The target is a DNA-binding MarR family transcriptional regulator from Frisingicoccus.

Target sequence: MDKKFLPCVCMSARRAANALTAYYDKMFGPLKITVTQFSLMINIKSAGTTNITDLTRVVKLDKSTLTRTLAPLVEAGYIYSERGQNRREVLLSLTEKGQQKMAEAFPIWRKMQQEMIELLGGEQEAEKFVDTLIRLQELKQR

Starting nanobody, numbered sequentially along the chain: QVQLQESGGGLVQAGGSLRLSCAASGSISSSNSMGWYRQAPGKQREFVAISQYRITDYAGSVKGRFTISRDNAKNTVYLQMNSLEPEDTAVYYCNVNGGVDFYWGQGTQVTVSA

The predicted pose of the binder on its target:
Amino acid sequence: MDKKFLPCVCMSARRAANALTAYYDKMFGPLKITVTQFSLMINIKSAGTTNITDLTRVVKLDKSTLTRTLAPLVEAGYIYSERGQNRREVLLSLTEKGQQKMAEAFPIWRKMQQEMIELLGGEQEAEKFVDTLIRLQELKQR
Amino acid sequence: QVQLQESGGGLVQAGGSLRLSCAASGSISSSNSMGWYRQAPGKQREFVAISQYRITDYAGSVKGRFTISRDNAKNTVYLQMNSLEPEDTAVYYCNVNGGVDFYWGQGTQVTVSA
Repeated sequence: MDKKFLPCVCMSARRAANALTAYYDKMFGPLKITVTQFSLMINIKSAGTTNITDLTRVVKLDKSTLTRTLAPLVEAGYIYSERGQNRREVLLSLTEKGQQKMAEAFPIWRKMQQEMIELLGGEQEAEKFVDTLIRLQELKQR
Repeated sequence: QVQLQESGGGLVQAGGSLRLSCAASGSISSSNSMGWYRQAPGKQREFVAISQYRITDYAGSVKGRFTISRDNAKNTVYLQMNSLEPEDTAVYYCNVNGGVDFYWGQGTQVTVSA
């Protein structure tokens, strides 16, 4: 066997990410949120009150992508958004409705995480998998 | 479950240095995102620094003066703060983000006098 037949690392990762996203979105379907929206709201909930600039650094999204992703959540009434003292600063926090939505979503997310741990072969193997994915993100620093 | 304890705060004159530590009561992987935030009186808590694996990032106001580092064997993250200024006065909080499991310390006071 020639080692040149290693599948493209980039495309393999992309297909895995697409499959994971589709699965999590399907499971969140009854709540009418996506995994990306869940992740964003969890980070806002953890901070209490945050701003777009700080949030970009935590979720590792550019500002324009983050703004587009936040818009439906503000419209749905899950996120409270207002200008801070700095005219360019936008302050974010979860509303009571957003807090309730996250309380409904967390058990679903927890079950999916356990399924992924089992699929990957247990906690140690799942940790190694996530570590590898994080290491690949170093490429953004080059 | 992880509990975080910050230490190393105190009173220091402008231009001085401090090193903050945050010890965790559980095992922390290099893949866990750890960070420092600060809150001055009457202001919102703001981002200071974040570390995940070998990726670091800093707030613009502290870049070049502060350095985040980790010792995973000791379950500890550090914030080396150099060239401190009165505007750095705040309670500094350690944070660990494992996705949906978020942990915060109780904070350590840093006071920088002119």

All structures and outcomes here come from computation, and none has been measured in an experiment.

The first mutant carries Q52V in the binder's CDR2, and predicted affinity decreases. Q52 hydrogen-bonds to the target's K60 and rests against I134. Valine is shorter and cannot make that bond, which may matter, but the mutant has no reliable pose in which to check. The starting nanobody remains the best design so far.

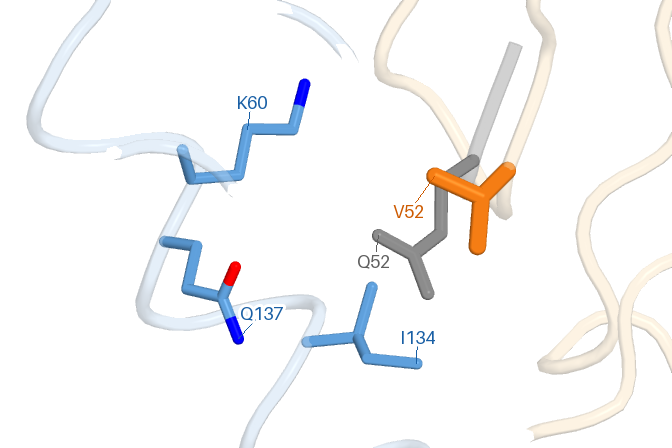
Q52V near the target's K60, I134 and Q137, with the old side chain in gray, the new one in orange and target residues in blue. Throughout, dashed lines are the polar contacts of just the one model drawn; the text counts only contacts that most of the models share.

N97L and V100I change CDR3 together, and the mutant comes out behind in the prediction. In the starting design, N97 hydrogen-bonds to the target's N43, while V100 sits in a hydrophobic patch formed by the target's F38, I42, F106 and W109. The edits remove a polar group and add bulk, but the mutant's placement is too uncertain to tell which change matters.

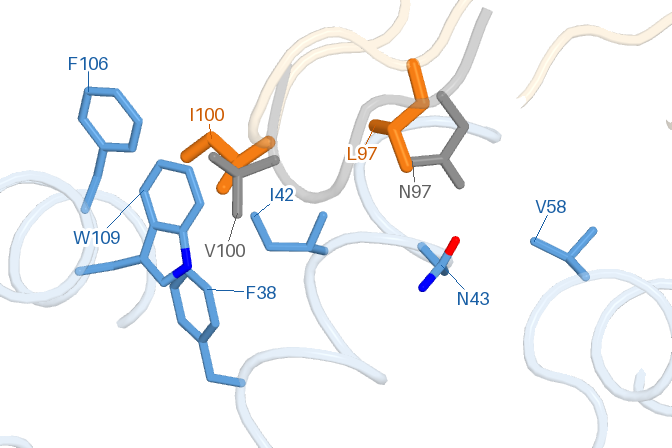
N97L and V100I with the target's F38, I42, N43, V58, F106 and W109.

With D57R and Y58D in CDR2, plus N95D at the base of CDR3, the modelled interface deteriorates. The binder's D57 forms a salt bridge with the target's R57, which also hydrogen-bonds to the backbone of Y58. N95 only grazes the target's S46. Placing arginine opposite arginine is a plausible cause, although three simultaneous edits and no dependable pose leave that unproven.

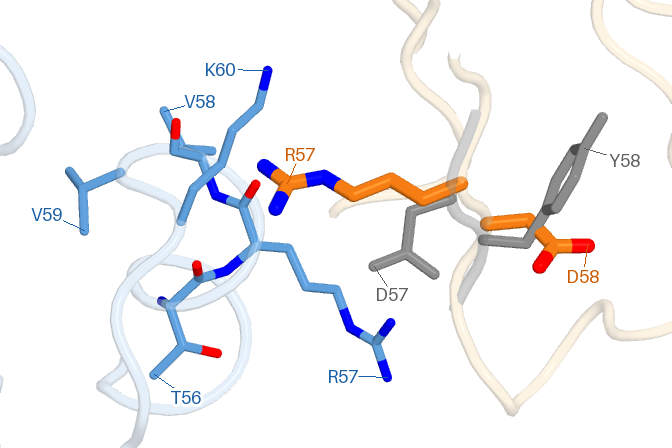
D57R and Y58D laid onto the earlier design's pose, beside target residues T56 to K60.

Combining N32A in CDR1 with Y53G in CDR2 makes predicted affinity rise. Position 32 has no consistent target contact before or after. Y53 lies against the target's R135 and E138, whereas glycine only brushes I134 and E138. Next door, the binder's R54 trades its salt bridge with E138 for a backbone hydrogen bond. Glycine may let the loop settle differently, but neither edit is tested alone. Both are carried forward.

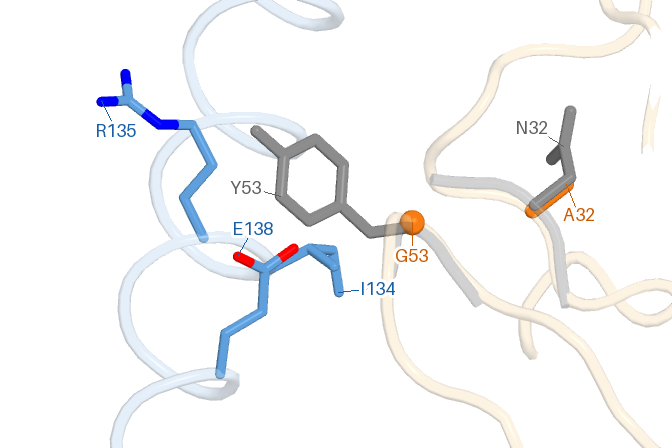
N32A and Y53G with the target's I134, R135 and E138.

G99P puts a proline into CDR3, and predicted affinity falls. The glycine makes only glancing contact with the target's I42 and N43. Proline gains packing against the target's W109, but the binder's N97 loses its hydrogen bond to N43. A rigid ring may bend the loop at a cost that one new contact does not repay.

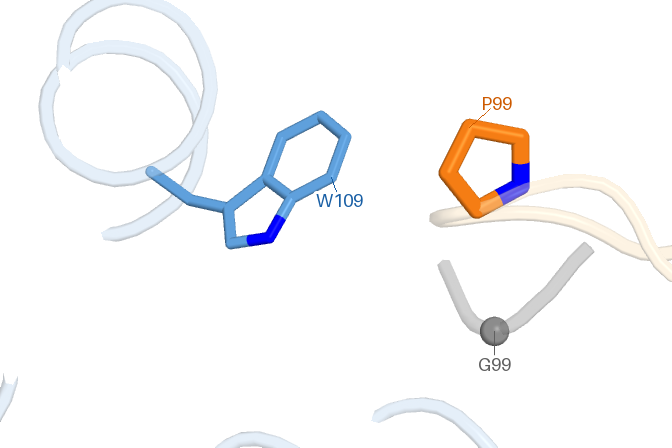
G99P beside the target's W109.

S29K, in CDR1, leaves predicted affinity essentially unchanged. Serine touches and hydrogen-bonds to the target's E127, and lysine replaces that bond with a salt bridge. Elsewhere, the binder's R45 gains a hydrogen bond to the backbone of the target's A47. The charge pair may simply be worth about as much as the bond it replaces, and the edit is not kept.

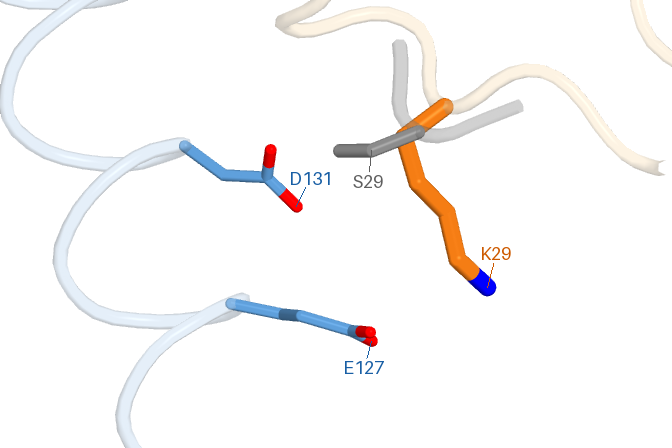
S29K with the target's E127 and D131.

At the same position, S29W also comes out about level in the prediction. Tryptophan still leans on the target's E127 but gives up the hydrogen bond. Since small, charged and aromatic side chains fare alike, position 29 appears tolerant. Serine stays.

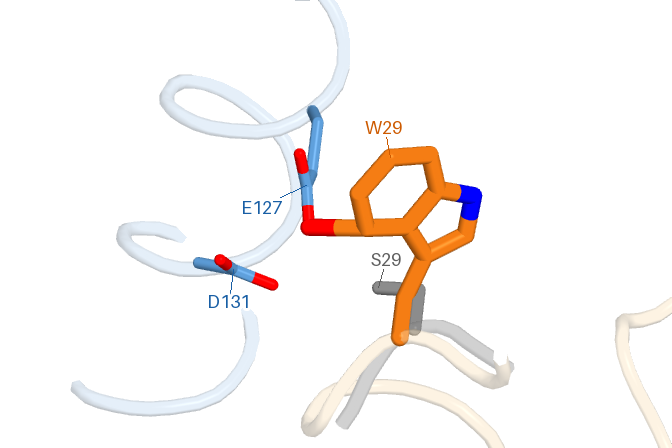
S29W with the target's E127 and D131.

The next mutant combines Q52R, I55L and V100P, and predicted affinity decreases. R52 keeps the contact with the target's I134 but lacks the hydrogen bond to K60. L55 meets the same target residues as isoleucine: Q137, E138 and Q141. P100 retains the target's F106 and W109 but loses F38 and I42. The binder's D57 also loses its salt bridge, and CDR1 contacts shift. Poorer coverage of the hydrophobic patch could contribute, though the blame cannot be assigned to one edit.

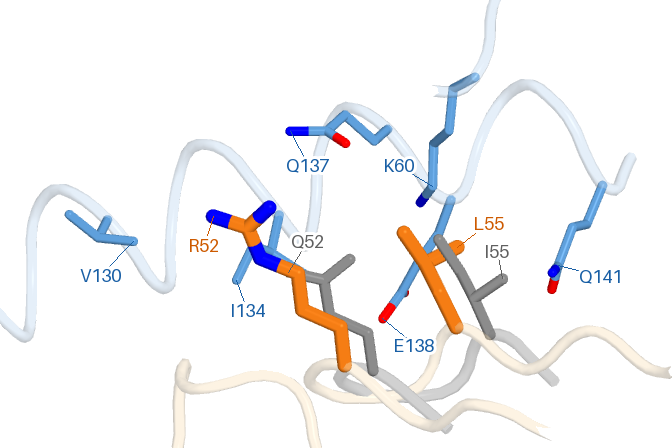
Q52R and I55L among the target's K60, V130, I134, Q137, E138 and Q141.

With I55M alone, the modelled interface improves. Methionine lies along the target's Q137, E138 and Q141 just as isoleucine does, so the contacts do not explain the gain. Perhaps its flexible, unbranched chain fits better against the aliphatic stems of these polar residues. M55 joins the best design so far.

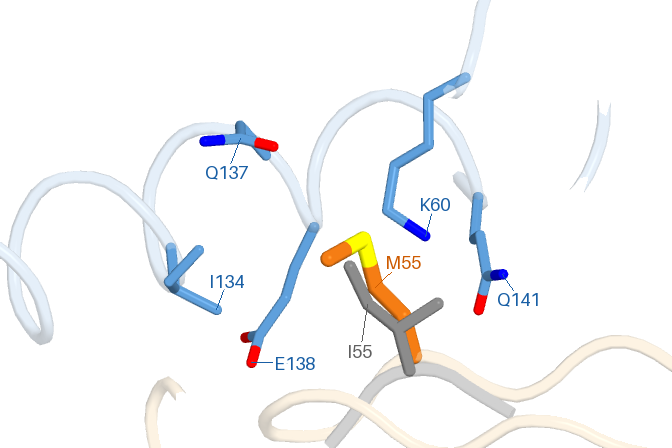
I55M with the target's K60, I134, Q137, E138 and Q141.

S31L in CDR1 together with V100I in CDR3 comes out behind in the prediction. S31 touches the target's V130 and D131 and hydrogen-bonds to the latter. Leucine gives up that bond and extends its reach to E127 and I134, while the binder's S29 stops packing against E127. V100, which by now contacts the target's F38, F106 and W109, adds I42 on becoming isoleucine. Broader contact is not enough here, and neither edit is kept.

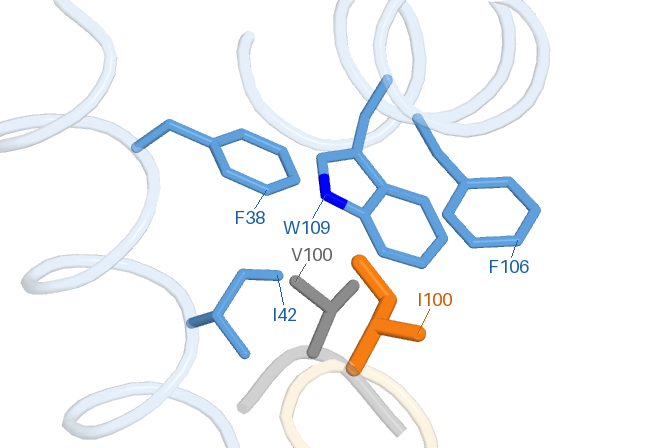
V100I with the target's F38, I42, F106 and W109.

When S31L, N97L and V100I are made together, predicted affinity increases. L31 again spans the target's E127, V130, D131 and I134. L97 exchanges the hydrogen bond to the target's N43 for packing against S46, and I100 now reaches R110 as well as F38, I42, F106 and W109. The binder's D101 gains a salt bridge to that R110, and its F47 and I50 meet the target's V58. A few contacts go, including the backbone bond from the binder's R54 to E138.

Only N97L separates this mutant from the previous one, so it makes the difference in this setting, possibly by letting CDR3 reseat. Yet N97L with V100I lowers predicted affinity in the starting design, which suggests that its value depends on the other residues present. All three edits are carried forward.

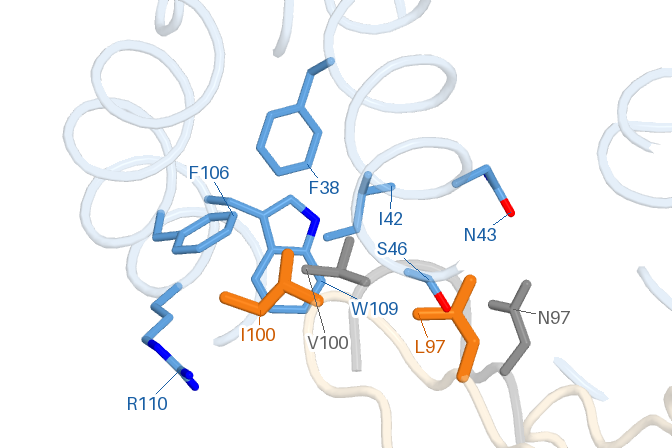
N97L and V100I with the target's F38, I42, N43, S46, F106, W109 and R110.

F102L, in CDR3, makes predicted affinity fall sharply. The phenylalanine lies against the target's I42, K45 and S46, and with leucine no trustworthy pose emerges. Both side chains are hydrophobic, so the size and flat face of the ring are probably what suit this stretch of helix.

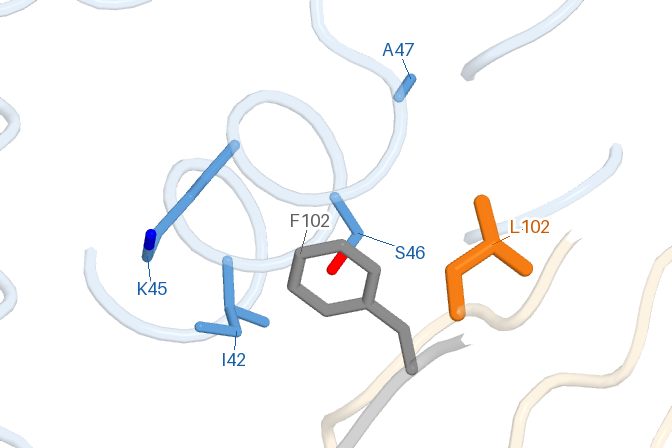
F102L beside the target's I42, K45, S46 and A47.

The modelled interface deteriorates badly with G99F. Glycine here sits just within reach of the target's I42 and W109, and the mutant cannot be placed with confidence. Taken with the proline result, this suggests that position 99 needs glycine's small size or backbone freedom.

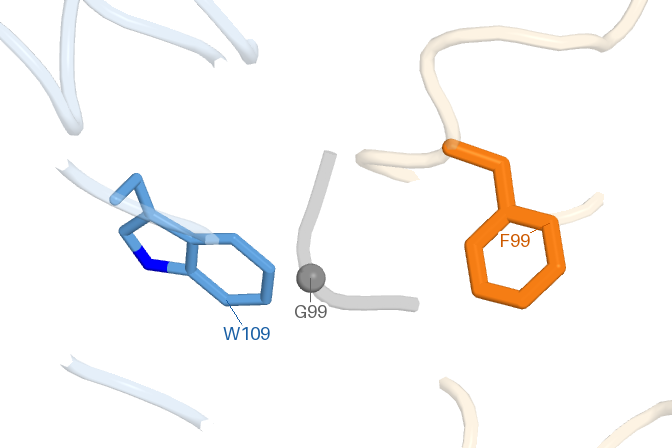
G99F laid onto the earlier design's pose, next to the target's W109.

Pairing L31A with F102L puts the mutant far behind in the prediction. Of leucine's target contacts at position 31, alanine keeps only V130, and L102 finds no stable contact at all. The binder's L97 and I100 lose the target's S46 and R110, respectively, although R54 regains its backbone bond to E138. F102L is already very costly alone, so the share due to L31A is unclear.

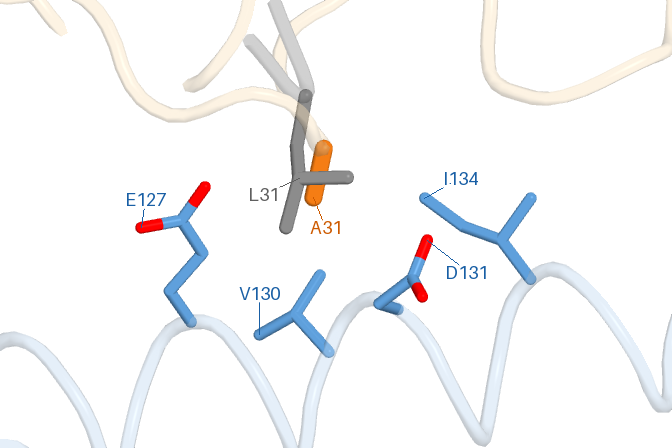
L31A with the target's E127, V130, D131 and I134.

With S33V in CDR1 and G98Q in CDR3, predicted affinity rises. Neither position holds a steady target contact before or after, and the binder's L97 even loses its contact with the target's S46. The contacts offer no explanation, though an indirect effect on loop shape is possible. Both edits are kept.

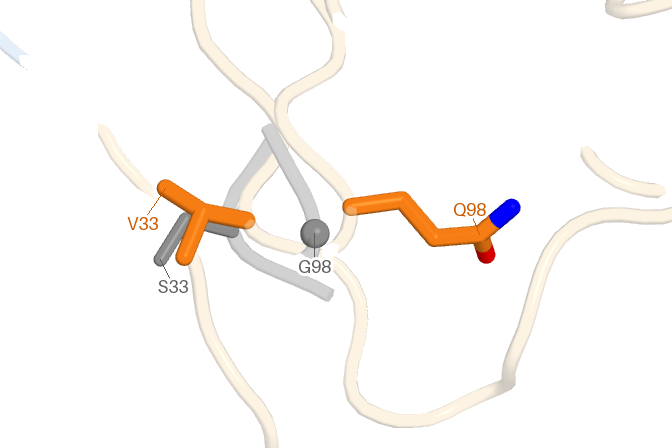
S33V and G98Q, with no target residue close enough to be drawn.

This mutant is the best design overall, with a confidently modelled interface and far higher predicted affinity than the start. It carries S31L, N32A, S33V, Y53G, I55M, N97L, G98Q and V100I.

Final sequence: QVQLQESGGGLVQAGGSLRLSCAASGSISSLAVMGWYRQAPGKQREFVAISQGRMTDYAGSVKGRFTISRDNAKNTVYLQMNSLEPEDTAVYYCNVLQGIDFYWGQGTQVTVSA

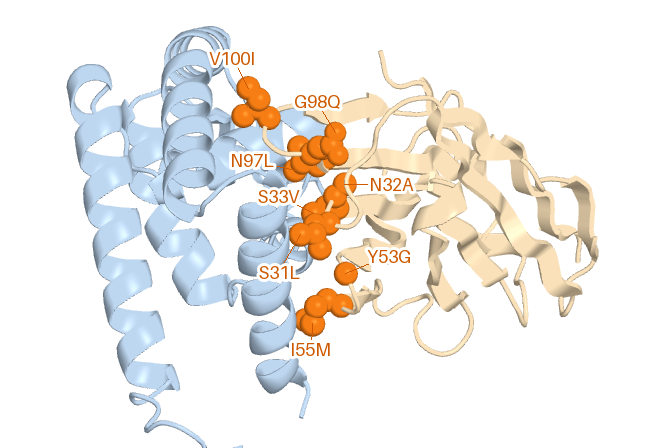
The final complex, with the target in pale blue, the binder in pale orange and side chains that differ from the start as orange spheres.

The predictions favor a binder that covers several parts of this target. In CDR3, that means a branched hydrophobic residue at 100 against the target's F38, F106 and W109, an aromatic ring at 102 against K45 and S46, and glycine at 99. Along the target's C-terminal helix, they favor methionine at binder position 55 against Q137, E138 and Q141, and glutamine at 52 beside I134. Leucine at 31 covers the target's E127, V130, D131 and I134, but is favored only as part of a set with L97 and I100.

The target's R57 is paired with the binder's acidic D57 and the backbone of Y58. The framework contributes too, with F47 against the target's D54, R57 and V58, and R45 and W104 bonding to the backbone at A47 and S46. Binder position 29 seems free to vary.

The predictions argue against proline or a bulky ring at 99, leucine at 102 and valine at 52. Less certainly, since they appear only alongside other edits, a positive charge at binder position 57 and proline at 100 are also best avoided.